The target is a phage tail protein from Paenibacillus, or possibly one domain of it. Its site combines a strand, the adjoining loops and nearby helices, and the binder is a nanobody.

Target sequence: MSNSLGGLREARANLRRLESTIPRAVNAAINRAGQMVKTEATRQVRETYTVKAKSVNEQIQIRRSSPSTLSLRLSSKGGNLPLIRFKTSPSKPPAKQPRVLKAEVKKGVRKPIKGAFVTQVGGHVGVLKRVGRARLPIKELYGPAVPVMLDNEEIRDKLEQVARRSLEDRLEHEMRRLTGGST

Starting nanobody: QVQLVESGGGSVQPGESLRLSCQASGRISSLYSMAWYRQAPGKQRELVARIYSGGATSYGDSAWGRFTISRDNTRNTVYLQMTSLNVEDTAVYYCNGQIGIILSGPDSDEYWGRGTQVTVSS

Folding the sequences together gives this model.
Amino acid sequence: MSNSLGGLREARANLRRLESTIPRAVNAAINRAGQMVKTEATRQVRETYTVKAKSVNEQIQIRRSSPSTLSLRLSSKGGNLPLIRFKTSPSKPPAKQPRVLKAEVKKGVRKPIKGAFVTQVGGHVGVLKRVGRARLPIKELYGPAVPVMLDNEEIRDKLEQVARRSLEDRLEHEMRRLTGGST
Amino acid sequence: QVQLVESGGGSVQPGESLRLSCQASGRISSLYSMAWYRQAPGKQRELVARIYSGGATSYGDSAWGRFTISRDNTRNTVYLQMTSLNVEDTAVYYCNGQIGIILSGPDSDEYWGRGTQVTVSS
């Protein structure tokens, strides 16, 4: 048997190994960077808004990458959040309702809401307000949805920056691993 | 690739109403948002209204209280109902779609229609 035939067979096996390994490494880097971007998105929203982290996380979705797609989409889907999910005074049903409820949807912007009160409604605590001068009907008050809060050019720029940096770092790590950093 | 086609533009008198439509070639429920923008002669393009996949909406300052964005997922169509039109609303109105915050991938994250003219004159 010729050494040239054995060497060719070995070279083909190495090429096939690289052909499948590089997409997996790129895929792992993409998914890792995507998770870091989701964490940063929640942090960025909460730097401007008083919304609870759980409420933000519930409305951010990731479509994960696979080795065959090598793409990841971070998006946000959800309706307007009940006002109670933001900073309110009071934040729980009080023994005495204050004359005026105050809400802080954006950090540092505290606004009075005349006629609003905090009570338990249908198994949850909510901020309610009478529609007219009568005792009924009442309605629950809402703040913005996460997709609205995320739709900010400054946040988008930061997320793109984090995504790029995280992907570069993860790709470098994966390439070092694949090229045998065991020397 | 998403194709967006606007319709419903035209000429109207002040105080009248118009409804614009934007038909998408793909499923609009898979988009992060769809929006209406407008550009008047000599001005920069500005947001009129946006609707997100979960149903939340936001409006530009010029549209607040007079315009309503809505959608029909079964028809893959987004609407802009415009009421109490005035001459300052004269512009080309563009449909916009955003797929999401795309970390990596071959597709564009934003799509634009060709626009539809709205003219308000007495």

Numbering runs sequentially along each chain, not by an antibody scheme. Every structure and outcome here is computed, not measured in an assay. Each variant is compared with the parent sequence, meaning the best design so far.

How does L103M compare with the parent sequence? The binder's Leu103, in CDR3, touches target Ala33, Leu72 and Ala163 and pairs backbones with Leu72.

Prediction: It falls short. The variant has no reliable placement on the target, so the cause is uncertain, but flexible methionine may fit less well than branched leucine.

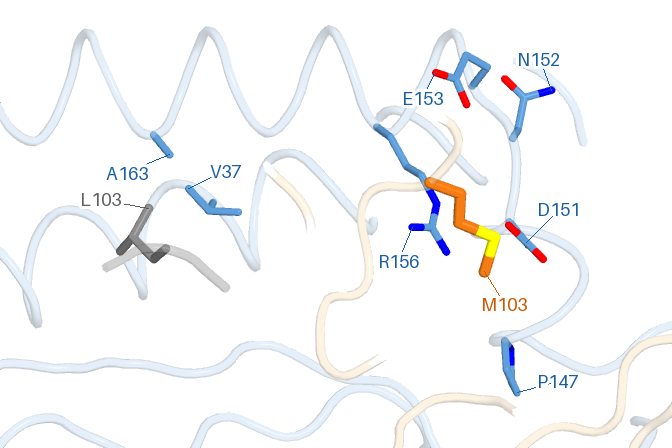
L103M near target Val37 and Ala163, with the old side chain gray, the new one orange and target residues blue. Dashes in these pictures mark polar contacts in a single prediction; the description keeps to bonds found in a majority of the models.

Is I99V better, worse or equivalent? Ile99, in CDR3, rests against target Arg73.

Prediction: Better. Valine keeps that contact, while binder Leu103 leaves target Ala33 and Ala163. The shorter side chain may let the loop settle differently. I99V is carried forward.

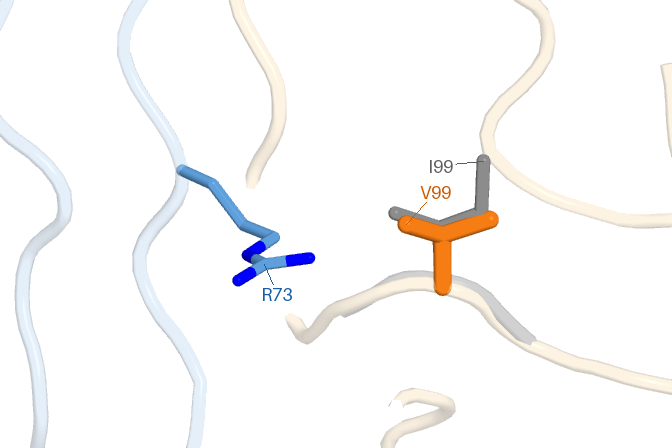
I99V beside target Arg73.

Were the binder to carry Y32K, Y52K and L103D, how would it fare? Tyr32 (CDR1) touches target Ser76 and Pro147, hydrogen bonding to the latter's backbone. Tyr52 (CDR2) covers target Pro147, Val148 and Asp151, hydrogen bonding to the aspartate. Leu103 now lies against target Arg73.

Prediction: Likely far worse, with no dependable docking. Replacing rings and a leucine with charges probably sacrifices nonpolar packing, though no single edit can be blamed.

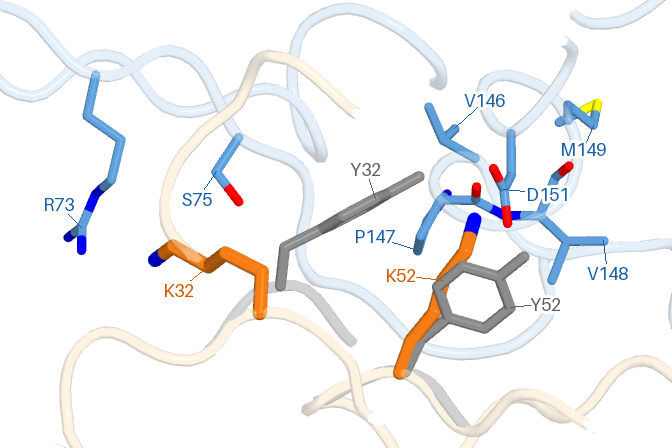
Y52K and Y32K near target Pro147, Val148 and Asp151.

Are G54K, I101E and I102V tolerated together? Gly54 (CDR2) grazes the target's Lys77–Gly79 loop. In CDR3, Ile101 and Ile102 both pair backbones with target Leu74. Ile101 also touches Leu74, Ser75 and Leu150 and makes a backbone hydrogen bond to Arg156, while Ile102 touches Leu159 and Glu160.

Prediction: No, modelled affinity drops sharply and the binding mode is unresolved. Putting glutamate among leucines could be costly, but the edits are not separated.

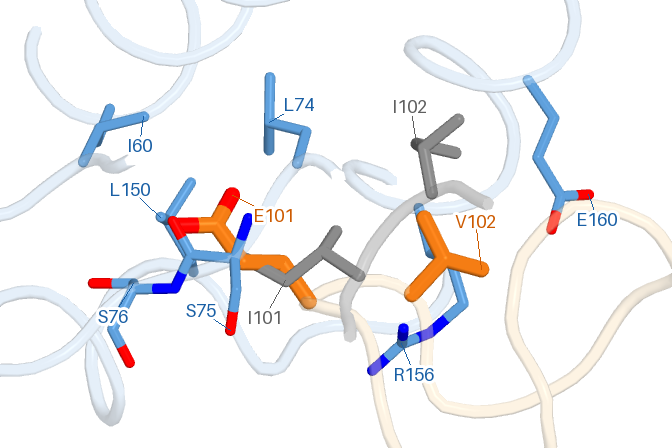
I101E and I102V near target Leu74, Leu150 and Glu160.

Would R50G compromise the binder's predicted hold? Arg50, in CDR2, forms a salt bridge with target Asp151.

Prediction: Yes, likely severely, and no convincing complex emerges. Glycine has no side chain to meet the aspartate, which suggests that this charge pair anchors the binder.

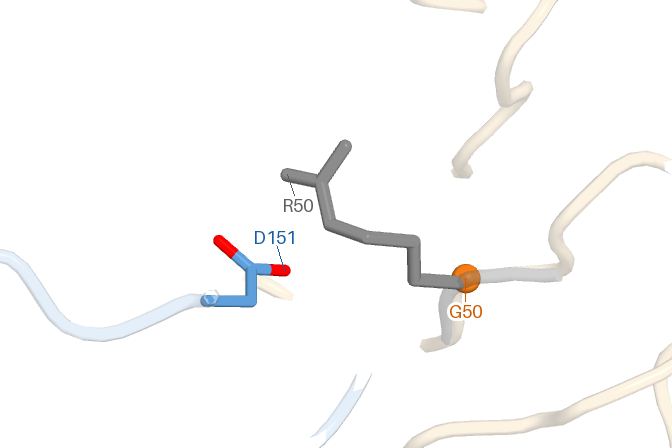
R50G opposite target Asp151.

If we introduce Y52F, G100S and S108R, should we expect improvement? Tyr52 covers target Pro147 and Val148 and hydrogen bonds to Asp151. In CDR3, Gly100 skims target Arg73, Leu74, Ser75 and Arg156, and Ser108 has no lasting contact.

Prediction: Yes, improvement is expected. Phe52 keeps the ring's packing without the hydrogen bond, Ser100 leans on target Arg73, and Arg108 finds no regular partner. Binder Ser58 now hydrogen bonds to Asp151, perhaps replacing the lost hydroxyl. Binder Arg50 also presses against Asp151 and Ile101 reaches Ser76, while Tyr32 leaves Pro147. The credit cannot be divided here, and all three edits are kept.

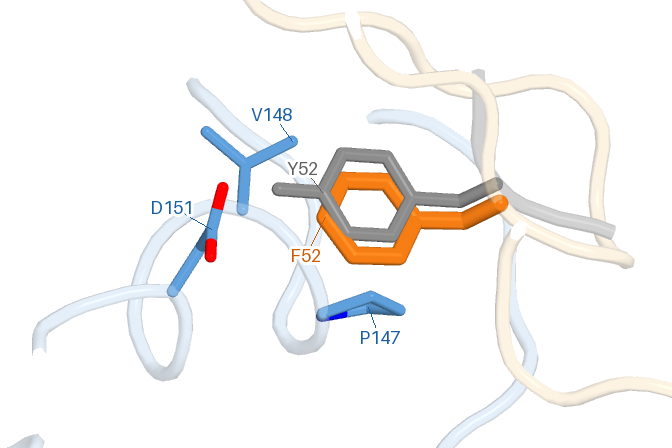
Y52F against target Pro147, Val148 and Asp151.

How does R108Y measure up against the parent sequence? The binder's Arg108 has no consistent partner on the target.

Prediction: It falls far short, with no trustworthy placement. Direct contacts do not explain this, although loop shape or overall charge might.

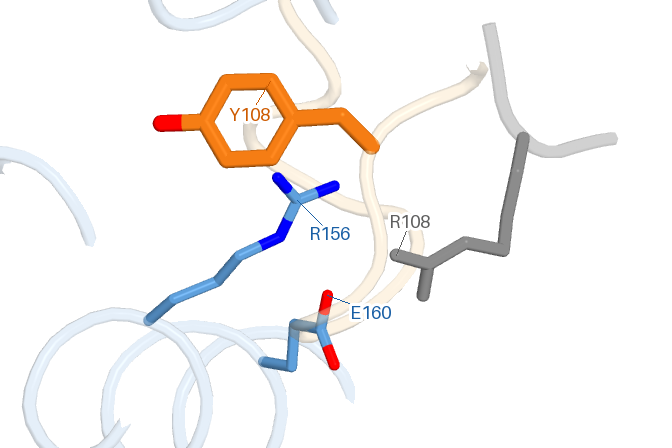
R108Y with target Arg156 and Glu160.

Does I102Y make a better, worse or equivalent binder in the model? Ile102 pairs backbones with target Leu74 and touches Leu159 and Glu160.

Prediction: Much worse. The binder shifts, Tyr102 meets target Lys139 and Leu141 instead, and binder Arg50 loses its packing against Asp151. The ring is probably too bulky for the space between strand and helix.

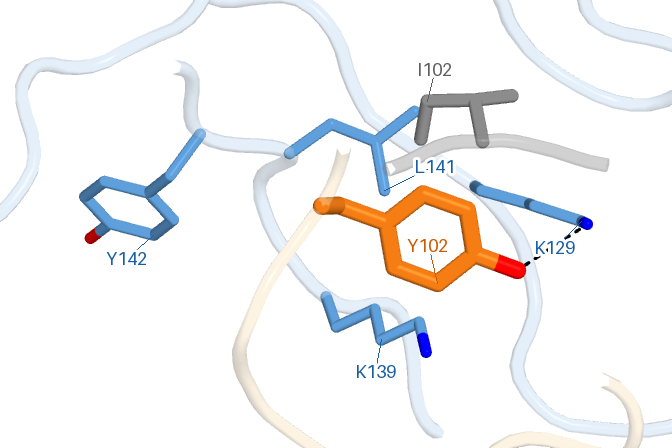
I102Y near target Lys139 and Leu141.

How would the binder fare with L103I? Leu103 lies alongside target Arg73.

Prediction: Likely worse. Ile103 pairs backbones with target Leu72 and touches Leu72 and Leu159, and binder Asp107 gains a salt bridge to Arg73. However, binder Ser100 leaves Arg73, and Ile101 leaves Ser75 and Ser76. Branching closer to the backbone may reseat the loop at its neighbors' expense.

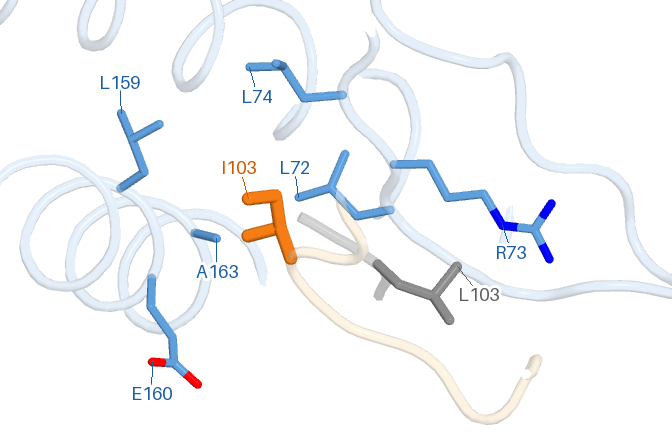
L103I near target Leu72, Arg73 and Leu159.

Does the binder tolerate Y32F, L103T and R108W together? Tyr32 touches target Ser76, Leu103 touches target Arg73, and Arg108 has no stable contact.

Prediction: No, much of the computed affinity is lost, and the docking is uncertain. Single edits at 103 and 108 also fare poorly, so this says little about Phe32 itself.

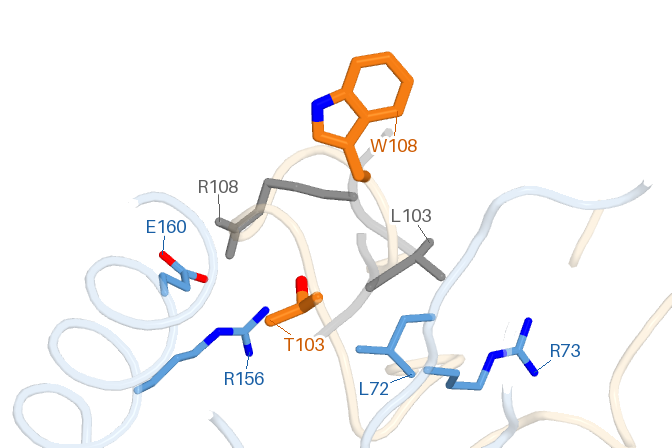
L103T and R108W with target Leu72, Arg73, Arg156 and Glu160.

Would Y32Q loosen the modelled hold on the target? The ring of Tyr32 sits against target Ser76.

Prediction: Yes, probably by a wide margin. The binder moves and Gln32 lands by target Leu167. Binder Arg50 loses packing against Asp151, Ser58 loses its hydrogen bond there, and Ser100 leaves Arg73. Tyrosine's broad ring may help set the whole binder's orientation.

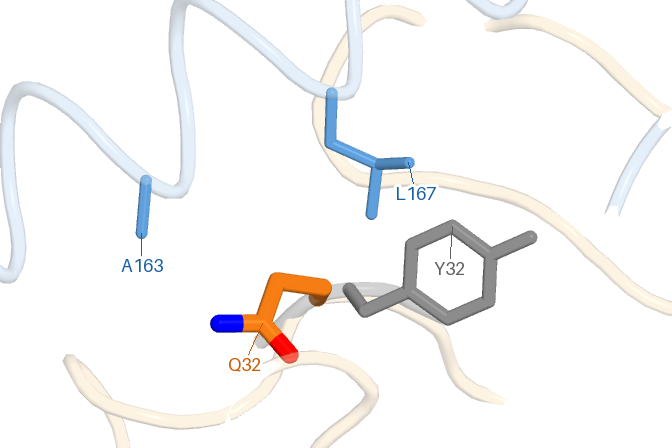
Y32Q near target Ala163 and Leu167.

Should we expect L103E to improve the binder? Leu103 flanks the side chain of target Arg73.

Prediction: No, expect a steep decline, with no settled binding mode. Glutamate might seem a natural partner for arginine, but arginine also has a hydrocarbon stem, which leucine may suit better.

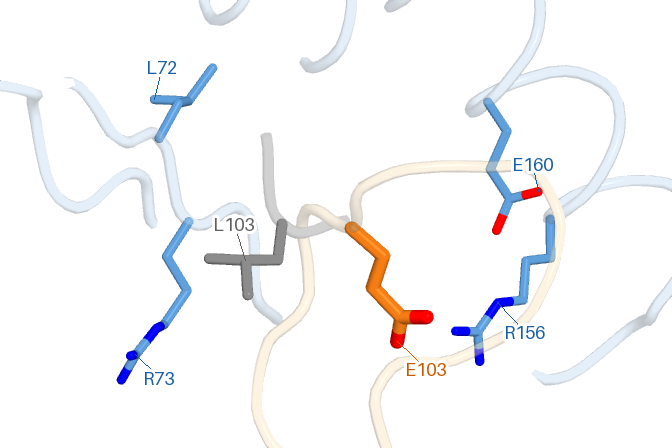
L103E near target Leu72 and Arg73.

How does Q98R compare with the parent sequence in predicted affinity? Gln98, in CDR3, only brushes target Arg156.

Prediction: It outperforms the parent. Arg98 lies against Arg156 despite their like charges. Binder Tyr32 regains its packing and hydrogen bond with Pro147, and Ile101 regains Leu150, although Ser58 lets go of Asp151. Arginines can stack their flat ends, and the added packing may outweigh the repulsion. Q98R is carried forward.

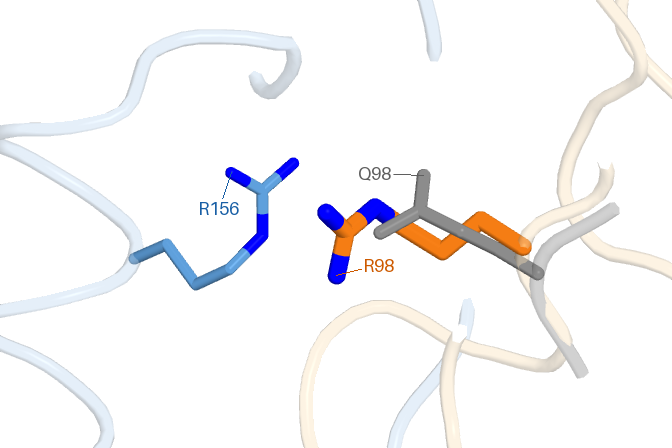
Q98R beside target Arg156.

Is V99P an improvement, a setback or neutral? Val99 now makes a backbone hydrogen bond to target Arg73.

Prediction: A setback. Pro99 hardly reaches Arg73. Binder Ile102 loses its backbone pairing with Leu74, Ile101 leaves Leu150, and Leu103 leaves Arg73. New contacts from binder Tyr32 to Ser75 and Ile102 to Val37 apparently do not compensate. Proline is rigid and lacks a backbone NH, so it probably distorts this stretch.

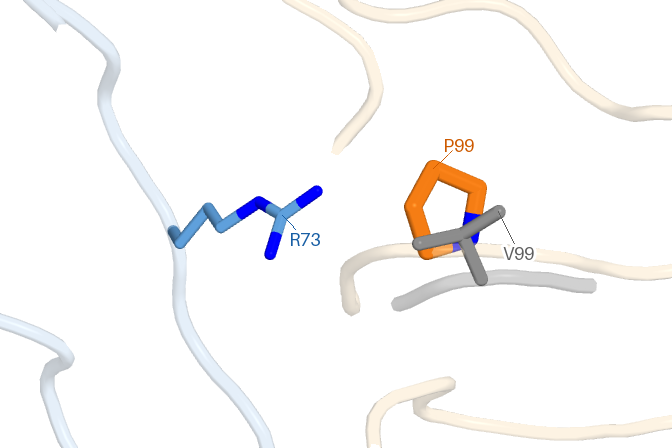
V99P beside target Arg73.

Were the binder to carry S29R, Y32L and I102L, how would it do? Ser29 (CDR1) grazes target Lys77. Tyr32 touches target Ser76 and Pro147, hydrogen bonding to the latter's backbone. Ile102 touches target Leu72, Leu159 and Glu160 and pairs backbones with Leu74.

Prediction: Likely far worse, and the binder shifts. Arg29 finds no steady partner, and Leu32 only skims Ser76 and Lys77. Leu102 keeps the backbone pairing and Glu160 but trades the leucines for Val37. Losing the tyrosine is a plausible cause, as with Y32Q, but is not isolated here.

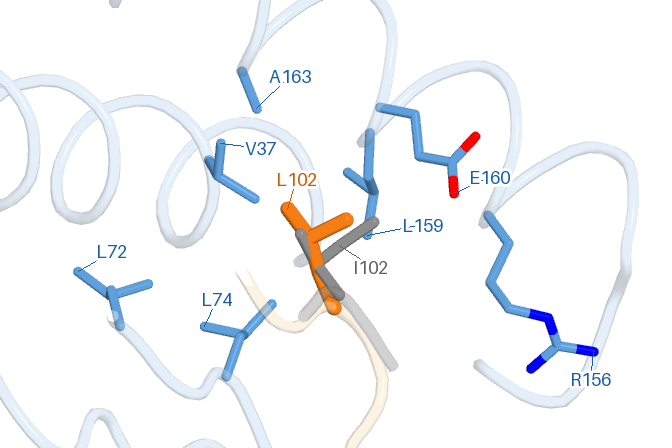
I102L among target Val37, Leu72, Leu74, Leu159 and Glu160.

Is S100G tolerated without loss of predicted affinity? Ser100 rests against target Arg73.

Prediction: No, it declines. Gly100 makes only glancing contact with Leu74 and Ser75. Binder Tyr32 loses its hydrogen bond to Pro147, Ile101 leaves Leu150, and Ile102 leaves Leu72, although Val99 touches Arg73 and Ser58 bonds to Asp151 again. This reversal suggests that serine contributes in its own right, perhaps by steadying the loop.

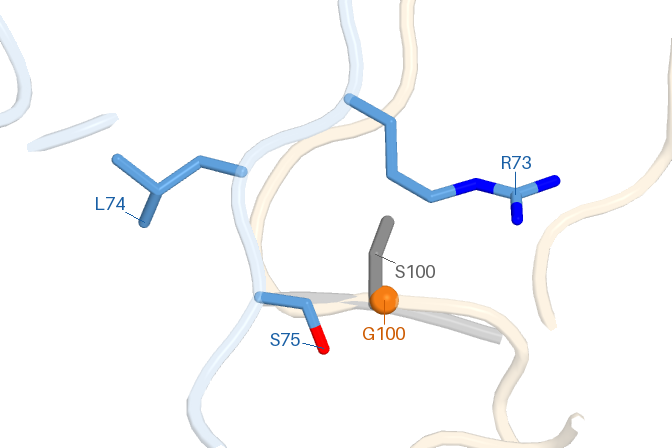
S100G near target Arg73, Leu74 and Ser75.

The best design overall carries Y52F, Q98R, I99V, G100S and S108R. It is predicted to bind far better than the starting nanobody, with a confidently modelled interface.

Final sequence: QVQLVESGGGSVQPGESLRLSCQASGRISSLYSMAWYRQAPGKQRELVARIFSGGATSYGDSAWGRFTISRDNTRNTVYLQMTSLNVEDTAVYYCNGRVSIILSGPDRDEYWGRGTQVTVSS

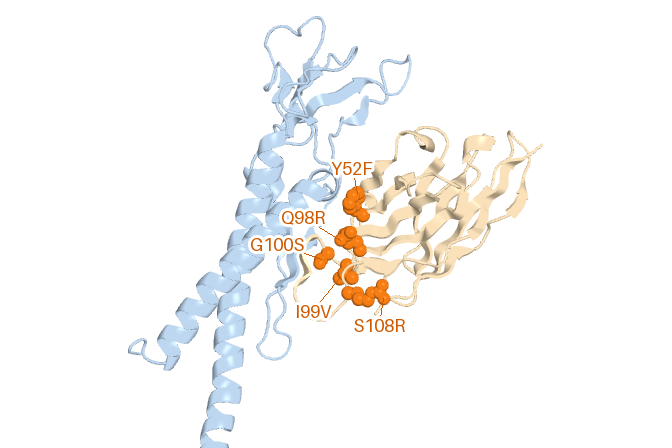
The final complex, with the target pale blue, the binder pale orange and side chains that differ from the start as orange spheres.

For this target, the predictions favor a CDR3 that runs along the Leu72–Ser76 strand, with binder Ile102 and Ile101 pairing backbones with Leu74, and Ser104 with Leu72. The isoleucines supply nonpolar side chains toward target Leu150 and Leu159. Around target Arg73, the preferred binder residues are a compact valine at 99, serine at 100 and leucine at 103, while arginine at 98 suits target Arg156.

Outside CDR3, the predictions favor binder Arg50 opposite target Asp151, an aromatic ring at 52 over Pro147 and Val148, and Tyr32 between Ser76 and Pro147. They also prefer arginine to tyrosine at 108, for unclear reasons. They argue against removing the Arg50 salt bridge, and against glutamine at 32, proline at 99, glycine at 100, a bulky ring at 102, or an acid at 103, where even methionine and isoleucine fall short.